The surface covered by this antibody Fv lies on a fimbrial protein from Enterobacterales. It is a patch of strands bearing charged, polar and hydrophobic side chains, bordered by loops rich in serine, glycine and alanine. Every structure and outcome described here is a computed prediction, with no laboratory measurement of affinity behind it.

Target sequence: MKGWQQVMAAWLLLAGSMVQAAETTLGGVPVAVTLTNLPKITVEKPGGGWYDTVTLSNSAGSDITRYRAQVPIEVKIRNERDFRVSLMNPLVLTHETQPGLAFTTEEVAFGRDAGSLLALGTAPVDFSNPAVVGDTSMGSYLLSVLARQPLGVLGTISGNYVGQLVLMFEVKV

Starting design: VH: QVQLVQSGAEVKKPGASVKVSCKAFGYNPDLRFSHWVRQAPGQGLEWVGWIDLKDGLTNYAQKFQGRVTMTRDTSISTAYMELSRLRSDDTAVYYCARSELFFGAFIIWGQGTMVTVSS VL: DIQMTQSPSSVSASVGDRVTIACRASESIDYDFNWYQQRPGKAPQLLIYAAVLRDSGVPSRFSGSGSGTDFTLTINSLQPEDFATYYCQQDLRDPLTFGGGTKLEIK

Predicted complex (target, then binder):
């Protein structure tokens, strides 16, 4: 019989960005739920809490179609060091009123080192916290999101885009 | 593991052009963007622009628009910056640096190339 | 353009001291903020990225804090090799901009 694992889901809501107007955001619902007798995994922003909304910003210059965000994340695990991260669903950023318009997600990446972030998908990716204090392991990580706006004529693709980034963090025993 | 090695120092006259190279040793596809940053003697750091090594797209600071050209040769893992119509206030050390996204931290830097523009 | 205002411009300190360097952005940049160390005659080196994350191999005596507009680099128990110039930088959008630098000198 396989060991019972406690799954702590951290939720990060991403509001899409308008192609030619200011970015529009929706409130996030990051949920870190500690349940049961198994080792606890806590996922937070620095200093505690969770991101309400992460806003993707575009790059000026020759590639004005790409939008990105990067945010730091703290992972704490009682009595364990090893965990895995996955996306519950692929990230999709869709126009609020025109269902055929969506950003193309180029990458969601996560890791400790800026030069070696690992791409996330629905298949889990393994990580290990580098430090231990008492019975708690700790690590600081970067979450990076990159997306590209849809193709089209300016007046036809403008508007509010929204999406939901659902990260799953699991203790790996 | 990636190391950036730049071409040697250059002395130029006003009105000339200079082309600085930045060769990468070691491969990391995540370090996709080559930035160029300059530092005049005794001064701070000034961003010149970037090139996306995957597709060759570029973005230049407005100050250099029309005078700078960034290119790459992926067959020899080398990025280039060419600055034309040089003037004395272009005298600086020119650094190449790499980042993962079109913005992001400059994770690895070259050693710098001194470009001196003098009559 | 996002202007990065760094203070102080220089600091004299002794080995073992705690040093704090501040940087302010002219508008909110969330966590799109980095610190670099430049030793005399050398290229800059990444020290802190995403405002709070130490780069690989950076000693634990270095710490970054802040978000939004106000950022701080702290060096606990200054070592001889820490005498250098420190630059902050925003990477939210073009043009990428640096603070004016803080020169940390031995007292």
């Amino acid at each position: 019989m396989k060991g019972w694992q406690q799954v702590m889901a951290a939720w990060l809501l991403l509001a899409g960005s308008m192609v030619q107007a200011a970015e529009t955001t929706l409130g996030g619902v990051p949920v870190a739920v500690t349940l049961t007798n198994l080792p606890k995994i806590t996922v937070e922003k620095p200093g505690g809490g969770w991101y309400d909304t992460v806003t993707l910003s575009n790059s000026a210059g020759s590639d004005i179609t790409r939008y990105r965000a990067q945010v730091p994340i703290e992972v704490k695990i009682r009595n364990e060091r090893d965990f895995r991260v996955s996306l519950m669903n692929p990230l999709v950023l869709t126009h609020e009123t025109q269902p055929g318009l969506a950003f193309t997600t180029e990458e969601v990446a996560f890791g400790r080192d800026a030069g070696s972030l690992l791409a996330l998908g629905t298949a889990p990716v393994d990580f290990s916290n580098p430090a231990v204090v008492g019975d708690t392991s700790m690590g600081s990580y970067l979450l990076s999101v990159l997306a590209r706006q849809p193709l089209g004529v300016l007046g036809t693709i403008s508007g509010n885009y929204v999406g939901q980034l659902v990260l799953m963090f699991e203790v790996k025993v | 593991q990636v190391q950036l090695v730049q071409s040697g120092a250059e002395v130029k006259k006003p009105g000339a052009s200079v082309k600085v190279s930045c060769k990468a040793f070691g491969y990391n596809p995540d370090l996709r963007f080559s930035h160029w940053v300059r530092q005049a003697p005794g001064q701070g750091l000034e961003w010149v622009g970037w090139i996306d090594l995957k597709d060759g797209l570029t973005n230049y600071a407005q100050k250099f628009q029309g005078r700078v050209t960034m290119t790459r040769d992926t067959s020899i893992s080398t990025a280039y910056m060419e600055l034309s119509r040089l003037r004395s206030d272009d005298t600086a050390v020119y650094y190449c640096a790499r980042s993962e996204l079109f913005f992001g931290a400059f994770i690895i830097w070259g050693q710098g190339t001194m470009v001196t523009v003098s009559s | 353009d996002i202007q990065m205002t760094q203070s102080p411009s220089s600091v004299s300190a002794s080995v073992g001291d705690r040093v704090t360097i501040a940087c302010r952005a002219s508008e909110s940049i969330d966590y799109d903020f980095n610190w670099y160390q430049q030793r005399p005659g050398k290229a800059p080196q990444l020290l802190i990225y995403a405002a709070v994350l130490r780069d690989s191999g950076v000693p634990s005596r270095f710490s970054g804090s802040g978000s939004g507009t106000d950022f701080t680099l702290t060096i606990n128990s200054l070592q001889p090799e820490d005498f250098a110039t420190y630059y902050c930088q925003q990477d939210l959008r073009d043009p990428l901009t640096f603070g004016g630098g803080t020169k940390l000198e031995i007292k």

Binder residues are marked HC for the heavy chain or LC for the light chain, and unmarked residues belong to the target. Numbering runs sequentially along each chain and follows no antibody scheme. Each trial is compared with the working design, the best variant up to that point.

Trial 1 makes the edit LC D32->N in CDR-L1, which is predicted to be beneficial. The aspartate forms a salt bridge with target R68, whereas the asparagine hydrogen-bonds to Q70. Elsewhere, HC F102 gains a backbone hydrogen bond to R68, and LC Y31 loses contact with P46. An amide both donates and accepts hydrogen bonds and is cheaper to bury than a charge, which may repay the lost salt bridge. The edit enters the working design.

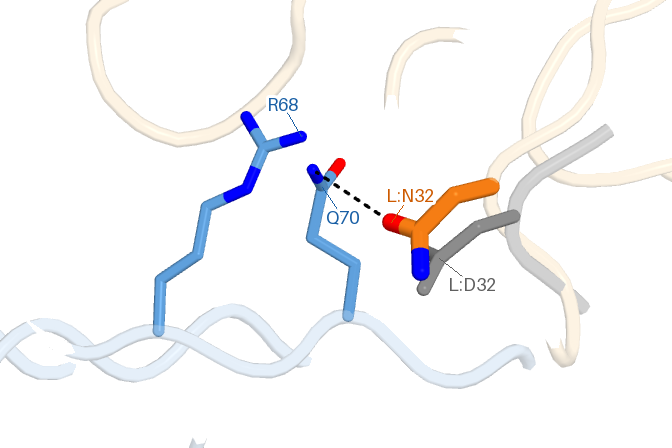
LC D32->N is shown with the old side chain in gray, the new one in orange, and target R68 and Q70 in blue. The close-ups each come from a single predicted structure, whose polar contacts are dashed; the text follows the consensus of the predictions, so the two can differ.

In trial 2, LC D94->A in CDR-L3 is computed to be strongly unfavorable. The aspartate rests against target A60 and G61 and hydrogen-bonds to the G61 backbone. Alanine's methyl group cannot make that bond, a plausible cause, although the variant has no reliable modelled position on the target to confirm it.

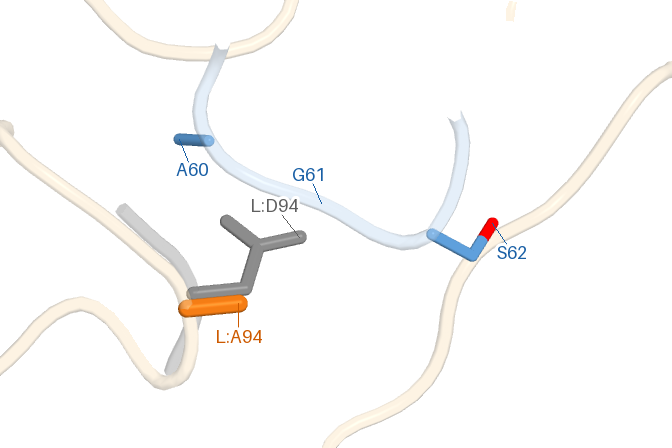
LC D94->A is overlaid on the earlier design's pose, beside target A60, G61 and S62.

Trial 3 pairs HC F102->V in CDR-H3 with LC D91->V in CDR-L3, and predicted affinity is far lower. The phenylalanine lies across target E107, A109, S144 and L146, while the aspartate forms a salt bridge with R68. Valine offers neither the ring's reach nor the charge. The variant cannot be placed with confidence, and the blame cannot be divided between the edits.

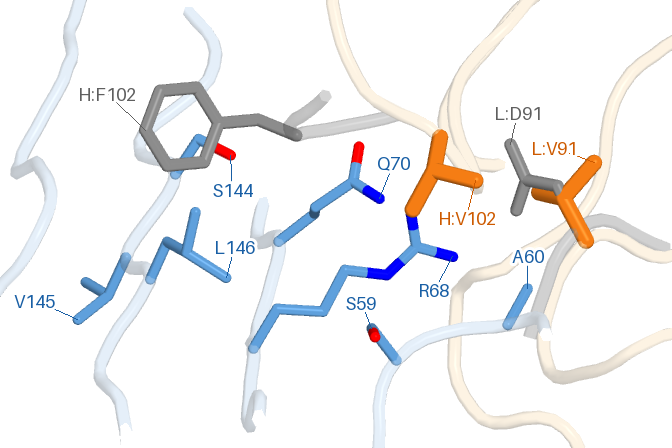
HC F102->V and LC D91->V are superimposed on the earlier pose, near target R68, Q70, S144 and L146.

With LC D94->Q, trial 4 underperforms by a wide margin in silico. No dependable binding geometry emerges. Glutamine is polar, but it is longer than aspartate and uncharged. Taken with the alanine result, this suggests that the target backbone at G61 suits a short carboxylate, and that polarity alone is insufficient.

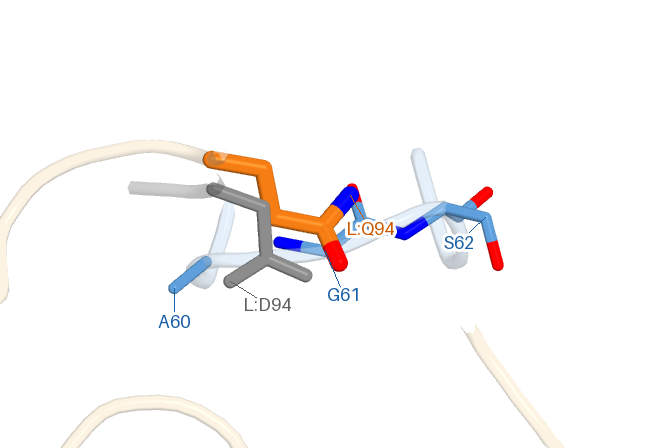
LC D94->Q is laid onto the earlier pose, with target A60, G61 and S62.

Trial 5 introduces HC F103->V in CDR-H3, and predicted affinity is much higher. Phenylalanine touches target Q70, A114, L117 and L142, and valine keeps only A114 and L117. Around it, however, HC G104 gains a backbone hydrogen bond to Q70, the backbone bond to R68 passes from HC F102 to HC L101, and HC F33 meets G61. The smaller side chain probably lets the loop's backbone settle against the target strand. The edit is carried forward.

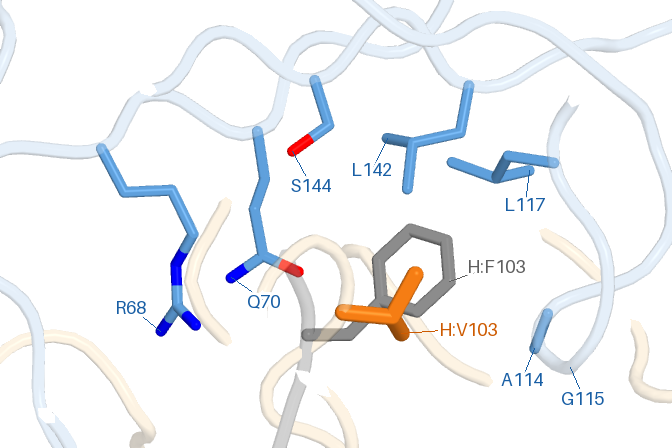
HC F103->V appears among target R68, Q70, A114, L117 and L142.

The edit in trial 6, LC D91->L, is predicted to be neutral. In the working design, this aspartate hydrogen-bonds to target Q70 and has a backbone hydrogen bond to R68. Leucine gives up both and leans on A60, while the heavy chain's backbone bond to Q70 shifts from HC G104 to HC V103. New nonpolar contacts, including HC V103 with L142, may offset the losses. The aspartate stays.

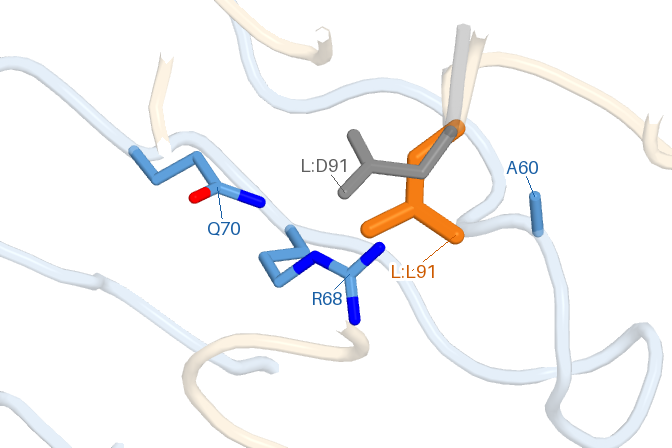
LC D91->L is drawn with target A60, R68 and Q70.

Trial 7 tests LC Y31->F in CDR-L1, which is predicted to be harmless but brings no gain. Tyrosine sits against target P46, Y51 and P72, and phenylalanine retains Y51 and P72. The ring seems to do the useful work, with little owed to the hydroxyl or the P46 contact. The working design keeps tyrosine.

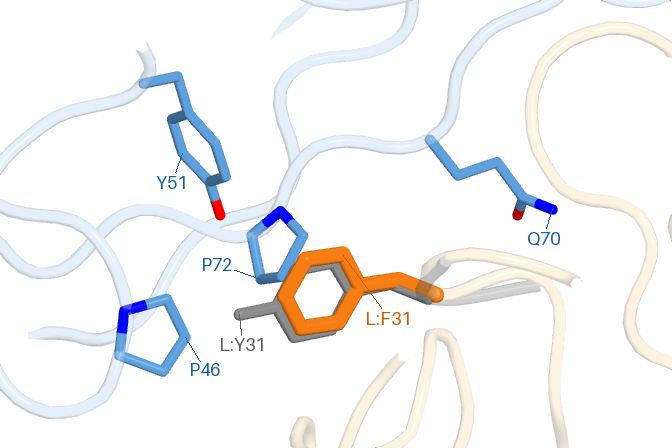
LC Y31->F is seen beside target P46, Y51 and P72.

Trial 8 combines HC F33->I in CDR-H1 with HC F102->L, and the pair outperforms the working design in silico. Isoleucine touches target G61, as the ring did. Leucine likewise preserves the contacts with E107, A109, S144 and L146, and the backbone hydrogen bond to S144. Neighboring HC V103 now reaches L142, perhaps reflecting a closer fit, but the contacts otherwise explain little. This trial cannot credit either edit alone, and both are adopted.

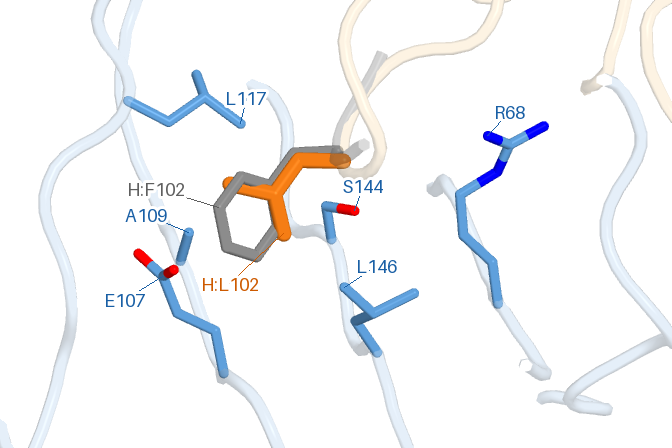
HC F102->L is shown against target E107, A109, S144 and L146.

In trial 9, HC V103->F and HC G104->E together are predicted to be highly deleterious. The restored ring touches target Q70 but gives up L117. Glutamate presses against A60 and G61 and forms a salt bridge with R68, yet glycine's backbone hydrogen bond to Q70 disappears, as does the contact of LC L96 with A60. Undoing trial 5 could account for much of the loss, so glutamate's own effect is uncertain. Its salt bridge does not rescue the pair.

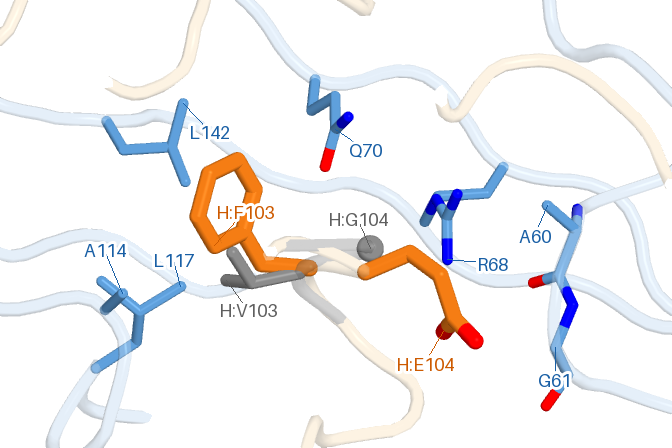
HC V103->F and HC G104->E are drawn with target A60, G61, R68, Q70, A114 and L142.

Trial 10 changes the same positions with HC V103->Y and HC G104->W, and is computed to be very unfavorable. Tyrosine keeps target A114 and L142 but loses L117. Tryptophan spreads over S59, A60, G61 and R68 and hydrogen-bonds to the A60 backbone. Meanwhile, the backbone bonds of HC G104 to Q70 and LC D91 to R68 are lost, along with some neighboring packing. Bulk at one or both positions probably wedges the surrounding interface out of place.

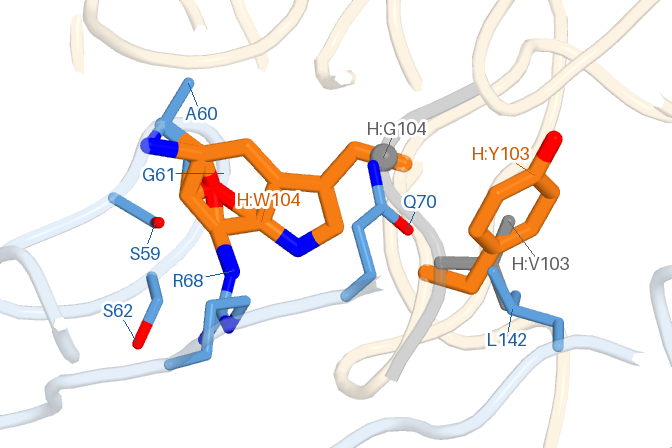
HC V103->Y and HC G104->W appear with target S59, A60, G61, R68, Q70 and L142.

Trial 11, HC R32->Q in CDR-H1, leaves predicted affinity about the same. Arginine sits near the like charge of target R66, whereas glutamine makes no lasting contact. Removing a repulsion might be expected to help, but it may be weak between such flexible side chains. The edit is not kept.

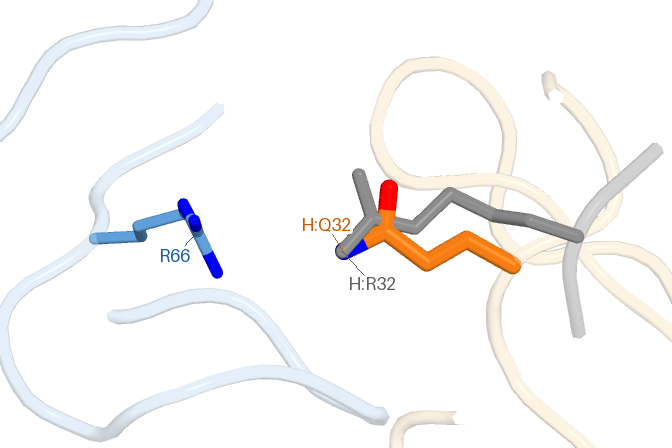
HC R32->Q is shown with target R66.

For trial 12, the reversal HC L102->F is computed to be neutral. The ring retains target E107, A109 and L146 and the backbone bond to S144. Its side-chain contact shifts from S144 to L117, and HC V103 loses A114. Either residue evidently fits, which hints that HC F33->I mattered in trial 8, though that edit is not tested directly. Leucine remains.

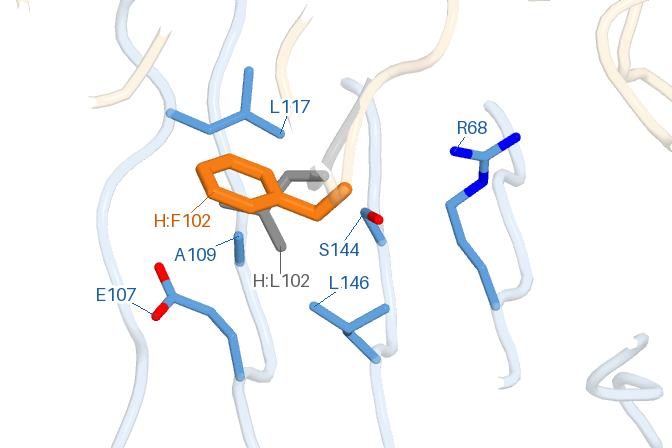
HC L102->F is seen among target E107, A109, L117, S144 and L146.

Trial 13 makes the edit HC L102->Q, which performs on a par with the working design in silico. Glutamine keeps leucine's contacts and adds hydrogen bonds to target E107 and S144. These bonds may only repay the cost of stripping water from the amide. The working design is unchanged.

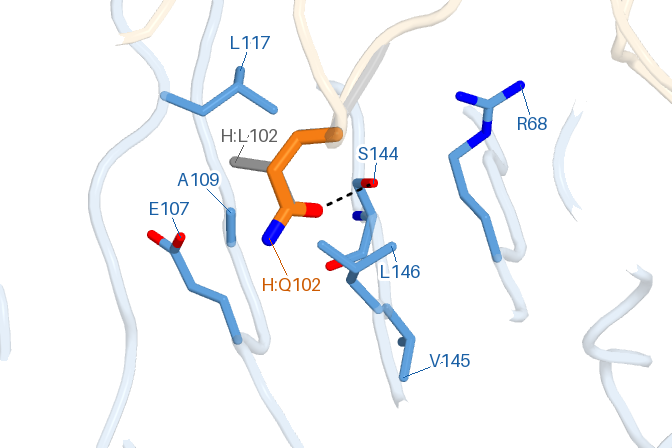
HC L102->Q is drawn beside target E107, A109, S144 and L146.

Trial 14 joins HC L57->K in CDR-H2 with HC E100->T in CDR-H3, and the combination is predicted to be neutral. Lysine keeps leucine's contact with target D63 and adds a salt bridge to it, but also approaches the positive R148. Glutamate rests on G115, whereas threonine only grazes R68, A114 and G115. The effects may cancel or may each be small, and neither edit is retained.

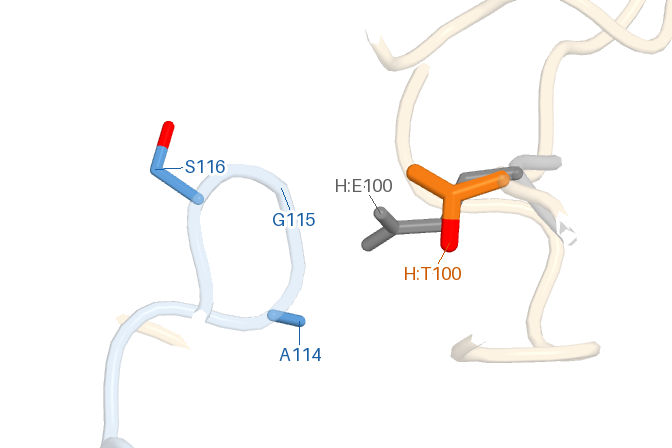
HC E100->T appears next to target A114, G115 and S116.

In trial 15, LC L53->E in CDR-L2 accompanies LC D91->K, and the pair is predicted to be severely harmful. The leucine covers target P72, S140, Y141 and L142, while the aspartate bonds to R68 and Q70. The variant yields no trustworthy complex, so the reasons are inferred: glutamate would put a charge on a largely nonpolar patch, and lysine would bring a positive charge near R68. Either could be responsible.

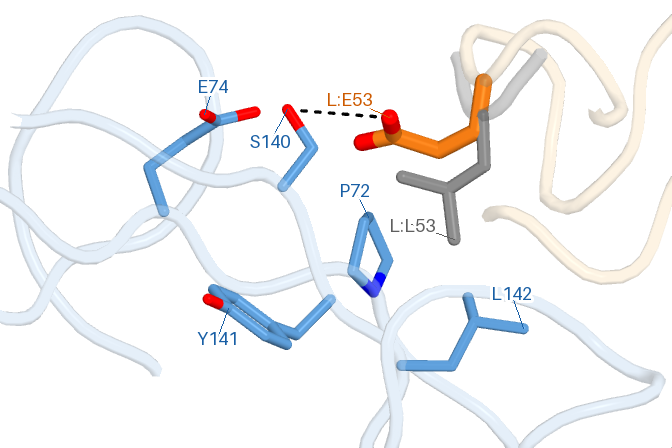
LC L53->E is overlaid on the earlier pose, with target P72, S140, Y141 and L142.

The best design overall is the one from trial 8, carrying LC D32->N, HC F33->I, HC F102->L and HC F103->V. Its predicted affinity is far higher than that of the starting design, and its interface is modelled with confidence.

Final design: VH: QVQLVQSGAEVKKPGASVKVSCKAFGYNPDLRISHWVRQAPGQGLEWVGWIDLKDGLTNYAQKFQGRVTMTRDTSISTAYMELSRLRSDDTAVYYCARSELLVGAFIIWGQGTMVTVSS VL: DIQMTQSPSSVSASVGDRVTIACRASESIDYNFNWYQQRPGKAPQLLIYAAVLRDSGVPSRFSGSGSGTDFTLTINSLQPEDFATYYCQQDLRDPLTFGGGTKLEIK

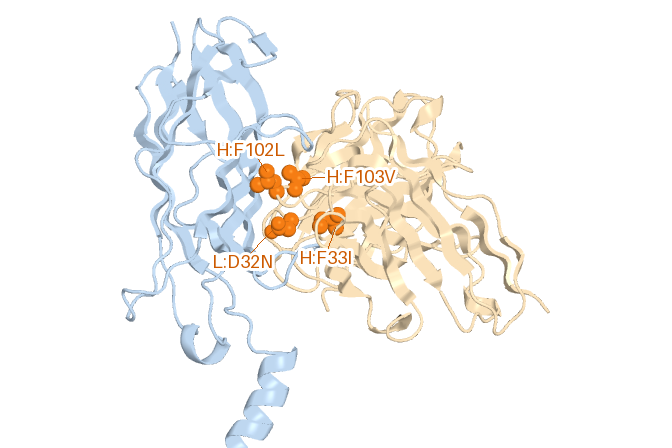
The whole final complex shows the target in pale blue and the binder in pale orange, with side chains that differ from the start as orange spheres.

Against this target, the predictions favor a compact CDR-H3 that makes backbone hydrogen bonds to the strands: HC L101 with R68, HC L102 with S144, and HC G104 with Q70. The clearest preference is for a small hydrophobic side chain at HC 103, against A114, L117 and L142, with glycine retained beside it. HC 102 accepts leucine, phenylalanine or glutamine, so reach may matter more there than polarity. Isoleucine serves at HC 33, against G61.

On the light chain, the predictions favor a neutral amide at LC 32 facing Q70 and an aspartate at LC 94 facing the G61 backbone. Either tyrosine or phenylalanine suits LC 31, LC 91 accepts aspartate or leucine, and LC 53 is best left hydrophobic. They disfavor an aromatic ring at HC 103 and alanine or glutamine at LC 94. On the weaker evidence of paired edits, they also warn against bulk at HC 104, valine at both HC 102 and LC 91, and a negative charge at LC 53 combined with a positive one at LC 91. An added salt bridge or hydrogen bond does not by itself promise higher predicted affinity on this surface, where close fit appears to count for more.